Biochemist: The target is a polymer-forming cytoskeletal protein from the Patescibacteria group: MFTKDEKNSSESETIIGPSVQVEGNFNGEGNIIVEGQVSGSLKTKGDLRIGTNAKIKADIEARNIFNAGEIRGSTVIAKDKIELTKTAKVNSNVKASVISIEAGAIINGKVNMSQEAAEESQPLELQDKKEKNNRK

The starting design is a 70-residue minibinder: SKRLTLEPVRKDGILKIRIIIKDGDKEKEIEIEMPDPNKSSEIPDGIYPIEKNVPIILKNGEMYLKARLN

Computed backbone of the complex, before any changes:
Amino acid sequence: MFTKDEKNSSESETIIGPSVQVEGNFNGEGNIIVEGQVSGSLKTKGDLRIGTNAKIKADIEARNIFNAGEIRGSTVIAKDKIELTKTAKVNSNVKASVISIEAGAIINGKVNMSQEAAEESQPLELQDKKEKNNRK
Amino acid sequence: SKRLTLEPVRKDGILKIRIIIKDGDKEKEIEIEMPDPNKSSEIPDGIYPIEKNVPIILKNGEMYLKARLN
Repeated sequence: MFTKDEKNSSESETIIGPSVQVEGNFNGEGNIIVEGQVSGSLKTKGDLRIGTNAKIKADIEARNIFNAGEIRGSTVIAKDKIELTKTAKVNSNVKASVISIEAGAIINGKVNMSQEAAEESQPLELQDKKEKNNRK
Repeated sequence: SKRLTLEPVRKDGILKIRIIIKDGDKEKEIEIEMPDPNKSSEIPDGIYPIEKNVPIILKNGEMYLKARLN
């Protein structure tokens, strides 16, 4: 048995449909799919997927962000990765450990790469001590 | 279609951005030094064109991306 946590057991999905407009603070624990409009704050501990026609004017926090839509806001923070697909348009300051941009995407803004992921490739603590472990 | 991936790396204490450019089956890797908030570093302001229409702009210790990747 190599993992202690159940896979997929705590994963929930919330879908903000194309006709939905959320204003205010949305906080979730699972994955969120946005196909409508969000203003204010959008936070989750899970992954955030933003559809092609979605329009977000919000501060965003998620683990991974997969964006095909429009983001205009102050701050977009991914704990791990931001991925922009070919239809994505981002005008925001972004922070992530990895940023991936597909041909077609547009991004304008300040970029802050999370230095916690920018570790040297030396294995200082190779077995038992993982200060950058799975707590993110 | 072309894809850019940016990730931070640290080599010999120097903070850099590793840029991986995948274009079909071809892959290219570029590293540029980036401003390190934990260190006093002076990286010249300027526009660092890493790909057509994908400049990385360094200004006053901040990094900006203004990109239309085609």

Where do they meet?

Structural biologist: Every structure and binding outcome here is computed, not measured. Binder strand 1 forms backbone hydrogen bonds with target I99, I101 and A103, while strand 6 pairs with the target from G104 to V111. Binder L4, M63, L65 and L69 cover a hydrophobic surface including target I101, I107, V111 and M113, and binder R3 forms salt bridges with target E83 and E102.

Biochemist: I need a binder at least as good as the starting design. Does the P8I, K66I mutant clear that bar?

Structural biologist: No, it is predicted to fall far short. Binder P8, in strand 1, rests against target S97, M113 and A118, while K66 in strand 6 only grazes target I107 and N108. The mutant cannot be placed reliably. Branched isoleucine may fit poorly in proline's niche, but neither change is isolated.

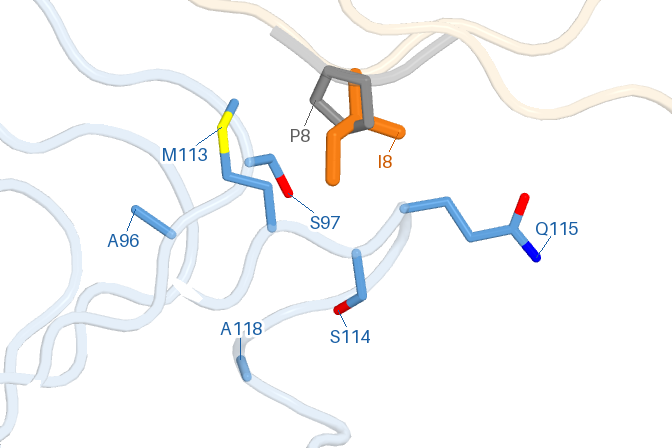
P8I is shown near target S97, M113 and A118, with the old side chain gray, the new one orange and target residues blue. The close-ups each come from a single predicted structure, whose polar contacts are dashed; the text follows the consensus of the predictions, so the two can differ.

Biochemist: Would I17L bind more weakly than the starting design, or more strongly?

Structural biologist: More strongly, by prediction, and it becomes the running best. Both side chains reach target M113 from strand 2. Binder R10 gains a backbone hydrogen bond with target S121, while binder M63 loses contact with M113. Moving the side chain's branch point may let this hydrophobic region settle more comfortably.

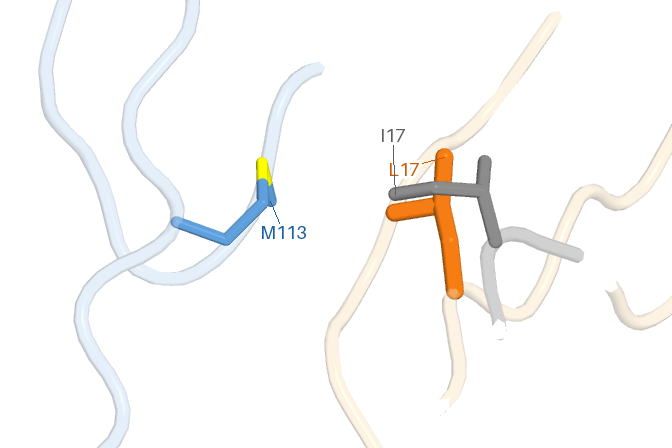
I17L is shown beside target M113.

Biochemist: If E7L, D12N and I43V were adopted, would they be worth keeping?

Structural biologist: Yes, predicted binding improves, and all three carry forward. Binder N12, in a loop, gains a hydrogen bond to target E119 involving the backbone. Position 7 still only brushes the target, and loop position 43 has no steady contact. Binder L6 gains target M113, P8 trades target A118 for A117, and R10's backbone pairs with A118 instead of S121. Removing negative charges may suit this acidic target loop, though no single change can take the credit.

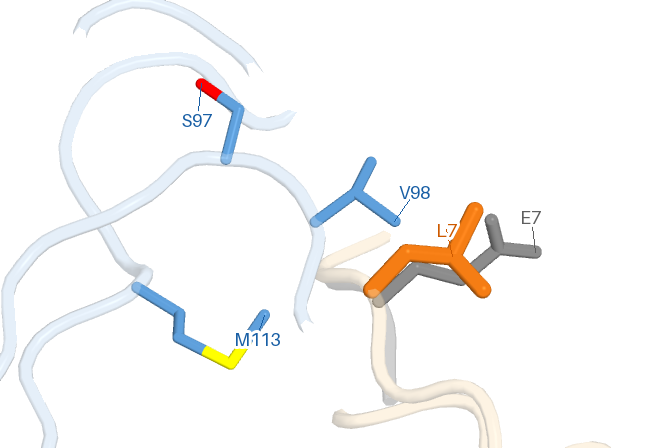
E7L is shown with target S97, V98 and M113.

Biochemist: Does the L7I, L65E mutant at least match the running best?

Structural biologist: No, its predicted binding is far worse. Binder L7 is peripheral, but L65 in strand 6 lies against target I107 and V111 and pairs with G109's backbone. No trustworthy complex emerges for the mutant. Burying a carboxylate among hydrophobic side chains is costly, so L65E is the likelier cause.

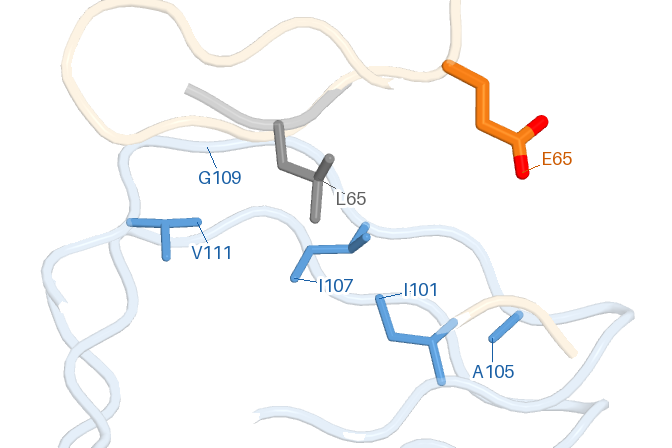
L65E is laid onto the earlier design's pose, near target I107, G109 and V111.

Biochemist: Would T5W with L17F bind more weakly or more strongly?

Structural biologist: Much more weakly, the prediction says. Binder T5 skims target V98 to S100, whereas W5 touches and hydrogen-bonds to S100. F17 still meets target M113, but binder L6 loses that residue, and binder L15 and P37 lose target S114. The larger rings may disturb the packing around them.

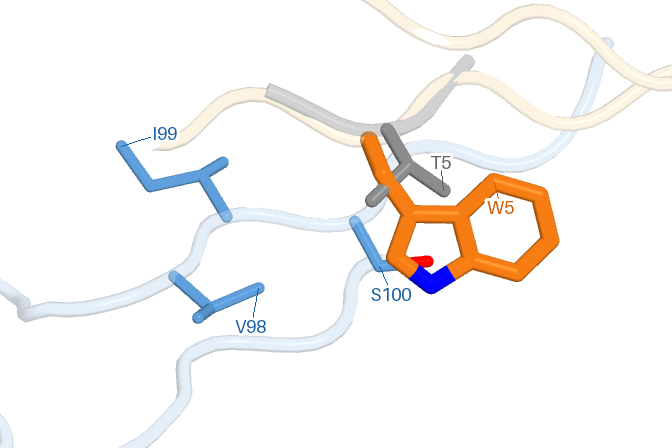
T5W is shown alongside target V98, I99 and S100.

Biochemist: Would N12M and A67W be worth adopting?

Structural biologist: No, computed binding declines steeply. In the running best, binder N12 bonds to target E119, and A67 in strand 6 pairs with target I107's backbone. The mutant's placement is uncertain. Tryptophan may crowd the paired strands where alanine fits, although the loop change could contribute.

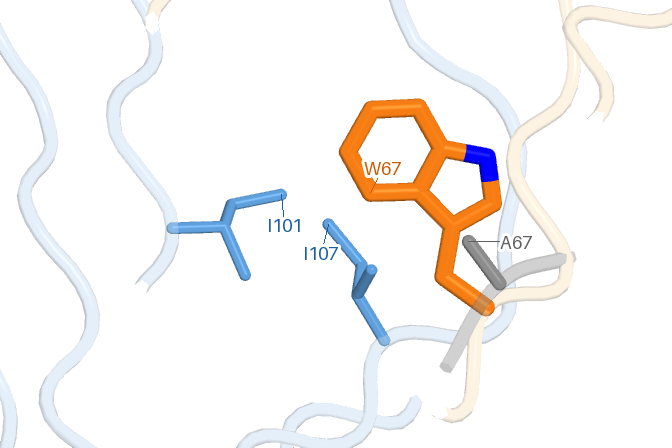
A67W is shown with target I101 and I107.

Biochemist: Does a mutant with R3N, V9K and N70M hold level with the running best?

Structural biologist: No, it is predicted to lag far behind. Binder N3 keeps the hydrogen bond to target S100 but loses arginine's salt bridge with E102. Position 9 remains marginal, and terminal position 70 loses its faint touch on target A103. Despite some new strand 1 contacts, binder R10 loses its backbone bond with target A118. The missing charge pair plausibly explains part of the drop.

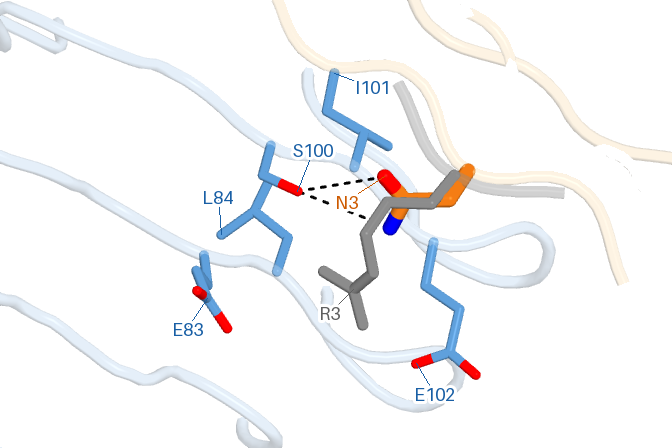
R3N is shown near target E83, S100 and E102.

Biochemist: Is binding weaker or stronger with L4P, L15A and L69F?

Structural biologist: Far weaker in the model, with no dependable bound arrangement. Binder L4 pairs with target I101, L15 in strand 2 touches target S114, and L69 nestles along target I101 to A105. Proline lacks the amide hydrogen used in strand pairing, alanine shortens the reach, and phenylalanine adds bulk. Any of these could hurt.

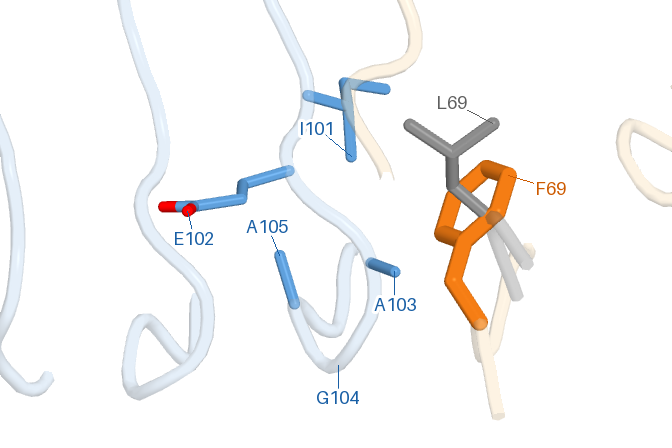
L69F is shown against target I101 through A105.

Biochemist: Is L4I alone worth keeping?

Structural biologist: Not especially; predicted binding barely changes, so the running best stays. Binder I4 retains the backbone bond with target I101 but loses leucine's packing there, and binder K11 loses contact with target E120. That suggests position 4's packing is dispensable when its strand pairing survives.

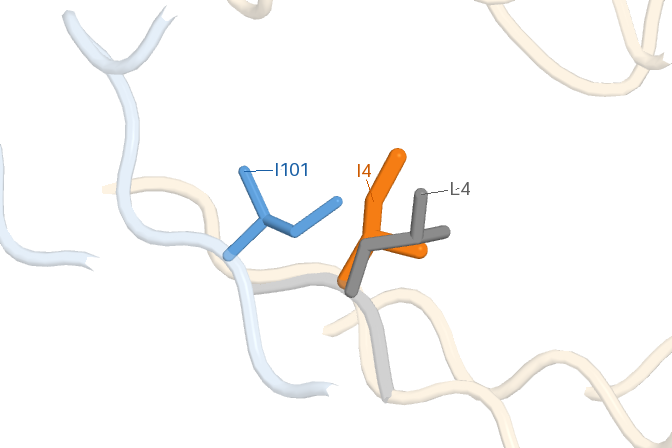
L4I is shown next to target I101.

Biochemist: Does R3S with P8F meet the standard of the running best?

Structural biologist: No, it misses by a wide predicted margin. Binder R3 engages target S100 and E102, and P8 sits against target M113 and A117. The mutant's contacts are too uncertain to describe. Serine cannot supply a salt bridge, and phenylalanine may overfill proline's space.

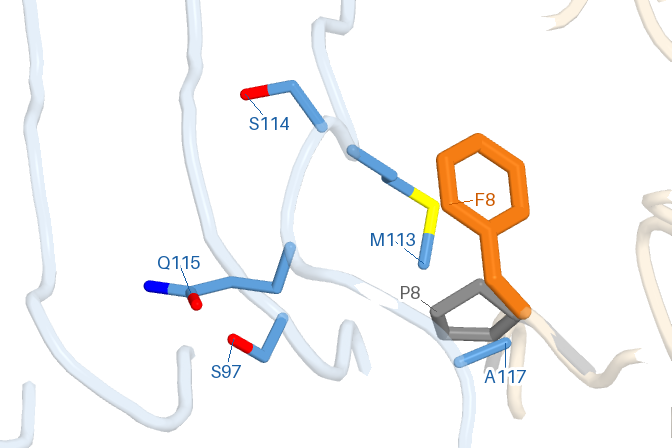
P8F is shown among target S97, M113 and A117.

Biochemist: Would L4N with L65I weaken binding or strengthen it?

Structural biologist: It is expected to weaken it greatly. Binder L4 covers target I101, and L65 covers target I107 and V111, but the mutant finds no convincing placement. Asparagine brings a polar group to a hydrophobic patch, and isoleucine may have the wrong shape at 65. Their effects cannot be separated.

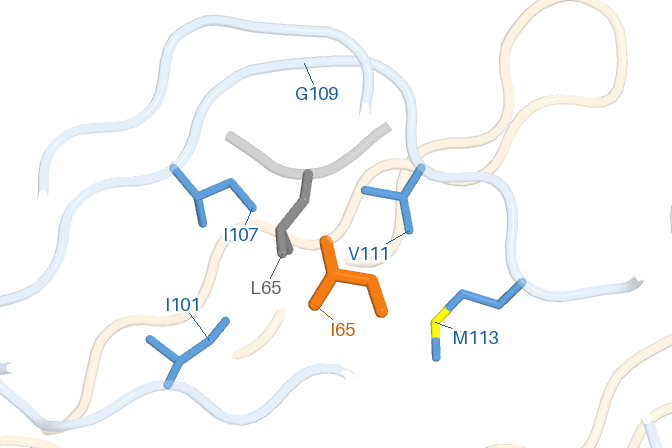
L65I is laid onto the earlier design's pose, beside target I107, G109 and V111.

Biochemist: Would L4I, S40D, S41D and K66N be worth keeping together?

Structural biologist: Yes, modelled binding improves, making this the running best. Binder I4 keeps its backbone bond to target I101, loop positions 40 and 41 have no steady target contact before or after, and N66 lightly touches target G109 as well as I107 and N108. Since L4I alone is neutral, the other changes probably matter, but the contacts don't explain how.

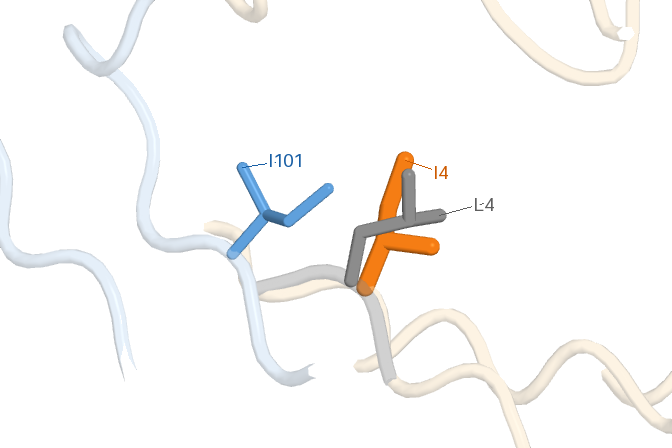
The L4I change in this mutant is shown with target I101.

Biochemist: Does the I4V, T5M, L15F, R68K mutant clear that bar?

Structural biologist: No, it is predicted to fall short. Binder V4, F15 and K68 preserve the contacts with target I101, S114 and I106, respectively. Binder M5 now leans on target V98, and A67 gains a hydrogen bond to target N108. These contacts leave the decline unexplained.

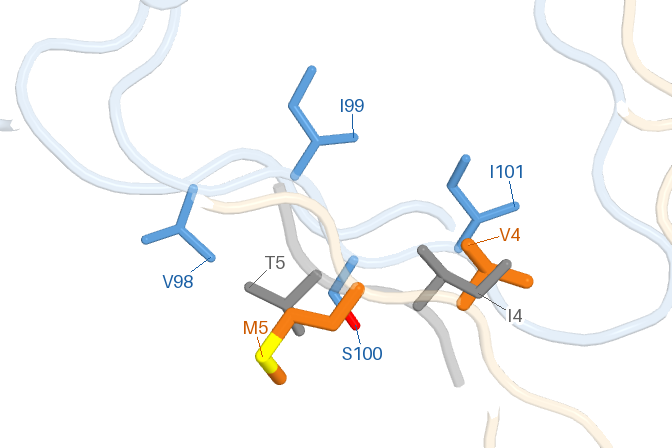
I4V and T5M are shown along target V98 through I101.

Biochemist: Would R3Y with L17R bind more weakly or more strongly?

Structural biologist: Far more weakly, as computed. Binder Y3 touches and hydrogen-bonds to target E102, but arginine's salt bridges with E83 and E102 disappear. Binder R17 still reaches target M113, while P8 loses it. Removing a positive charge from an acidic patch and adding one to a hydrophobic patch could both be costly.

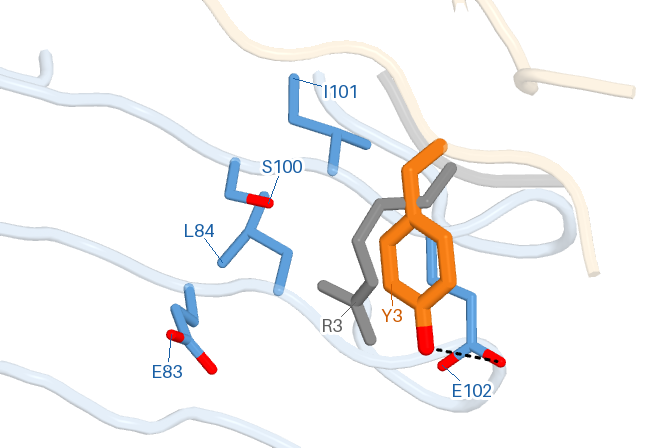
R3Y is shown with target E83, S100 and E102.

Biochemist: If K11E and M63P were adopted, would they earn their place?

Structural biologist: No, predicted binding drops sharply, leaving no credible docking. Binder K11 in strand 1 has a salt bridge with target E120, which glutamate would tend to repel. Binder M63 pairs with target V111 and rests on V111 and M113, so proline may disrupt strand 6's attachment.

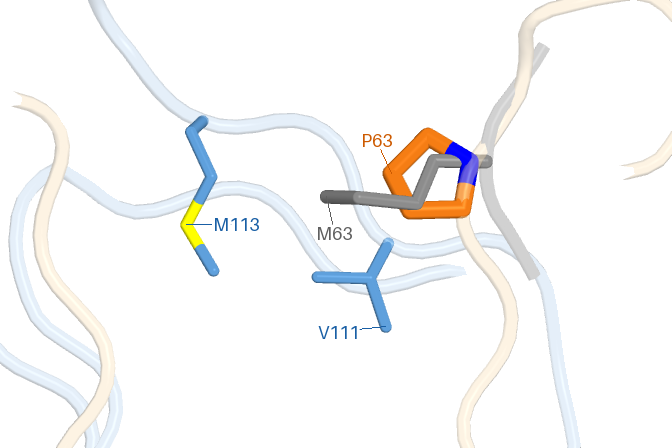
M63P is shown beside target V111 and M113.

Biochemist: Is K2R with R10M at least as good as the running best?

Structural biologist: No, its computed binding is worse. Binder R2 keeps the backbone bond with target A103. M10 still touches target E119 but loses R10's backbone bonds with A118 and E120, and binder L6 loses its packing against target I99. Arginine's charge may help hold the acidic loop in position, though R10M is not isolated.

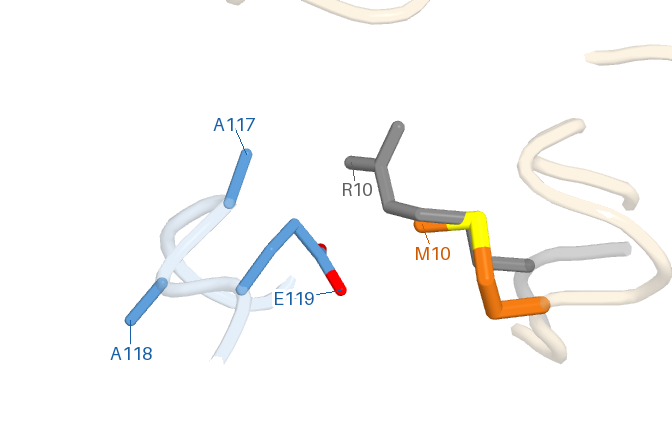
R10M is shown near target A117, A118 and E119.

Biochemist: Would P49Q with L58F make binding weaker or stronger?

Structural biologist: Stronger, according to the prediction, and both are kept. These positions, in binder strands 4 and 5, make no steady target contact in either form. Binder V9 gains contact with target E120, while L6 loses packing against target I99 and L17 against target M113. An indirect effect through the binder's fold is possible, but the contacts don't settle it.

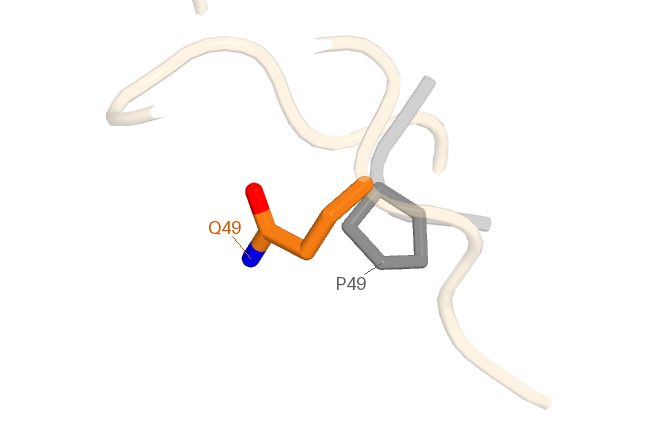
P49Q is shown with no target residue close enough to be drawn.

Biochemist: Which design is best overall?

Structural biologist: That last mutant, which is predicted to bind far better than the start, with a confidently modelled interface. It carries L4I, E7L, D12N, I17L, S40D, S41D, I43V, P49Q, L58F and K66N: SKRITLLPVRKNGILKLRIIIKDGDKEKEIEIEMPDPNKDDEVPDGIYQIEKNVPIIFKNGEMYLNARLN

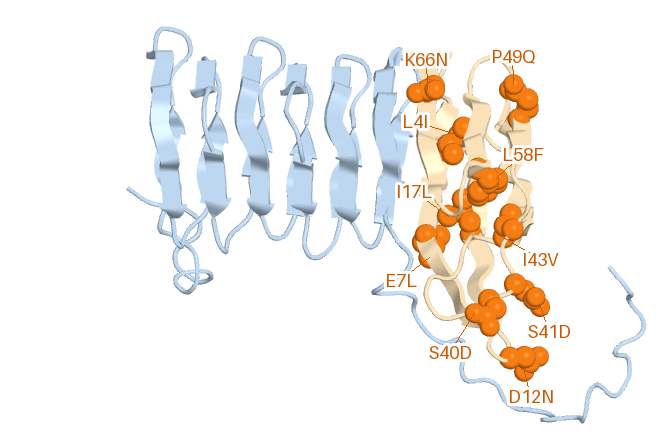
The final complex is shown with the target pale blue, the binder pale orange and side chains that differ from the start as orange spheres.

Biochemist: What does this target want from a binder?

Structural biologist: The predictions favor backbone pairing along two strands: binder positions 2, 4 and 6 with target A103, I101 and I99, and positions 63, 65, 67 and 69 with the target stretch from V111 back to G104. They favor keeping hydrophobic M63, L65 and L69, compact P8 and A67, leucine or isoleucine at 4, and leucine at 17. Positive binder residues suit the acidic patches, with R3 at target E83 and E102, and R10, K11 and R18 around target E119 and E120.

They disfavor mutants with proline at 4 or 63, charge at 17 or 65, large rings at 8, 17 or 67, or loss of positive charge at 3, 10 or 11. Most of those changes come in combinations, so the individual preferences remain inferences.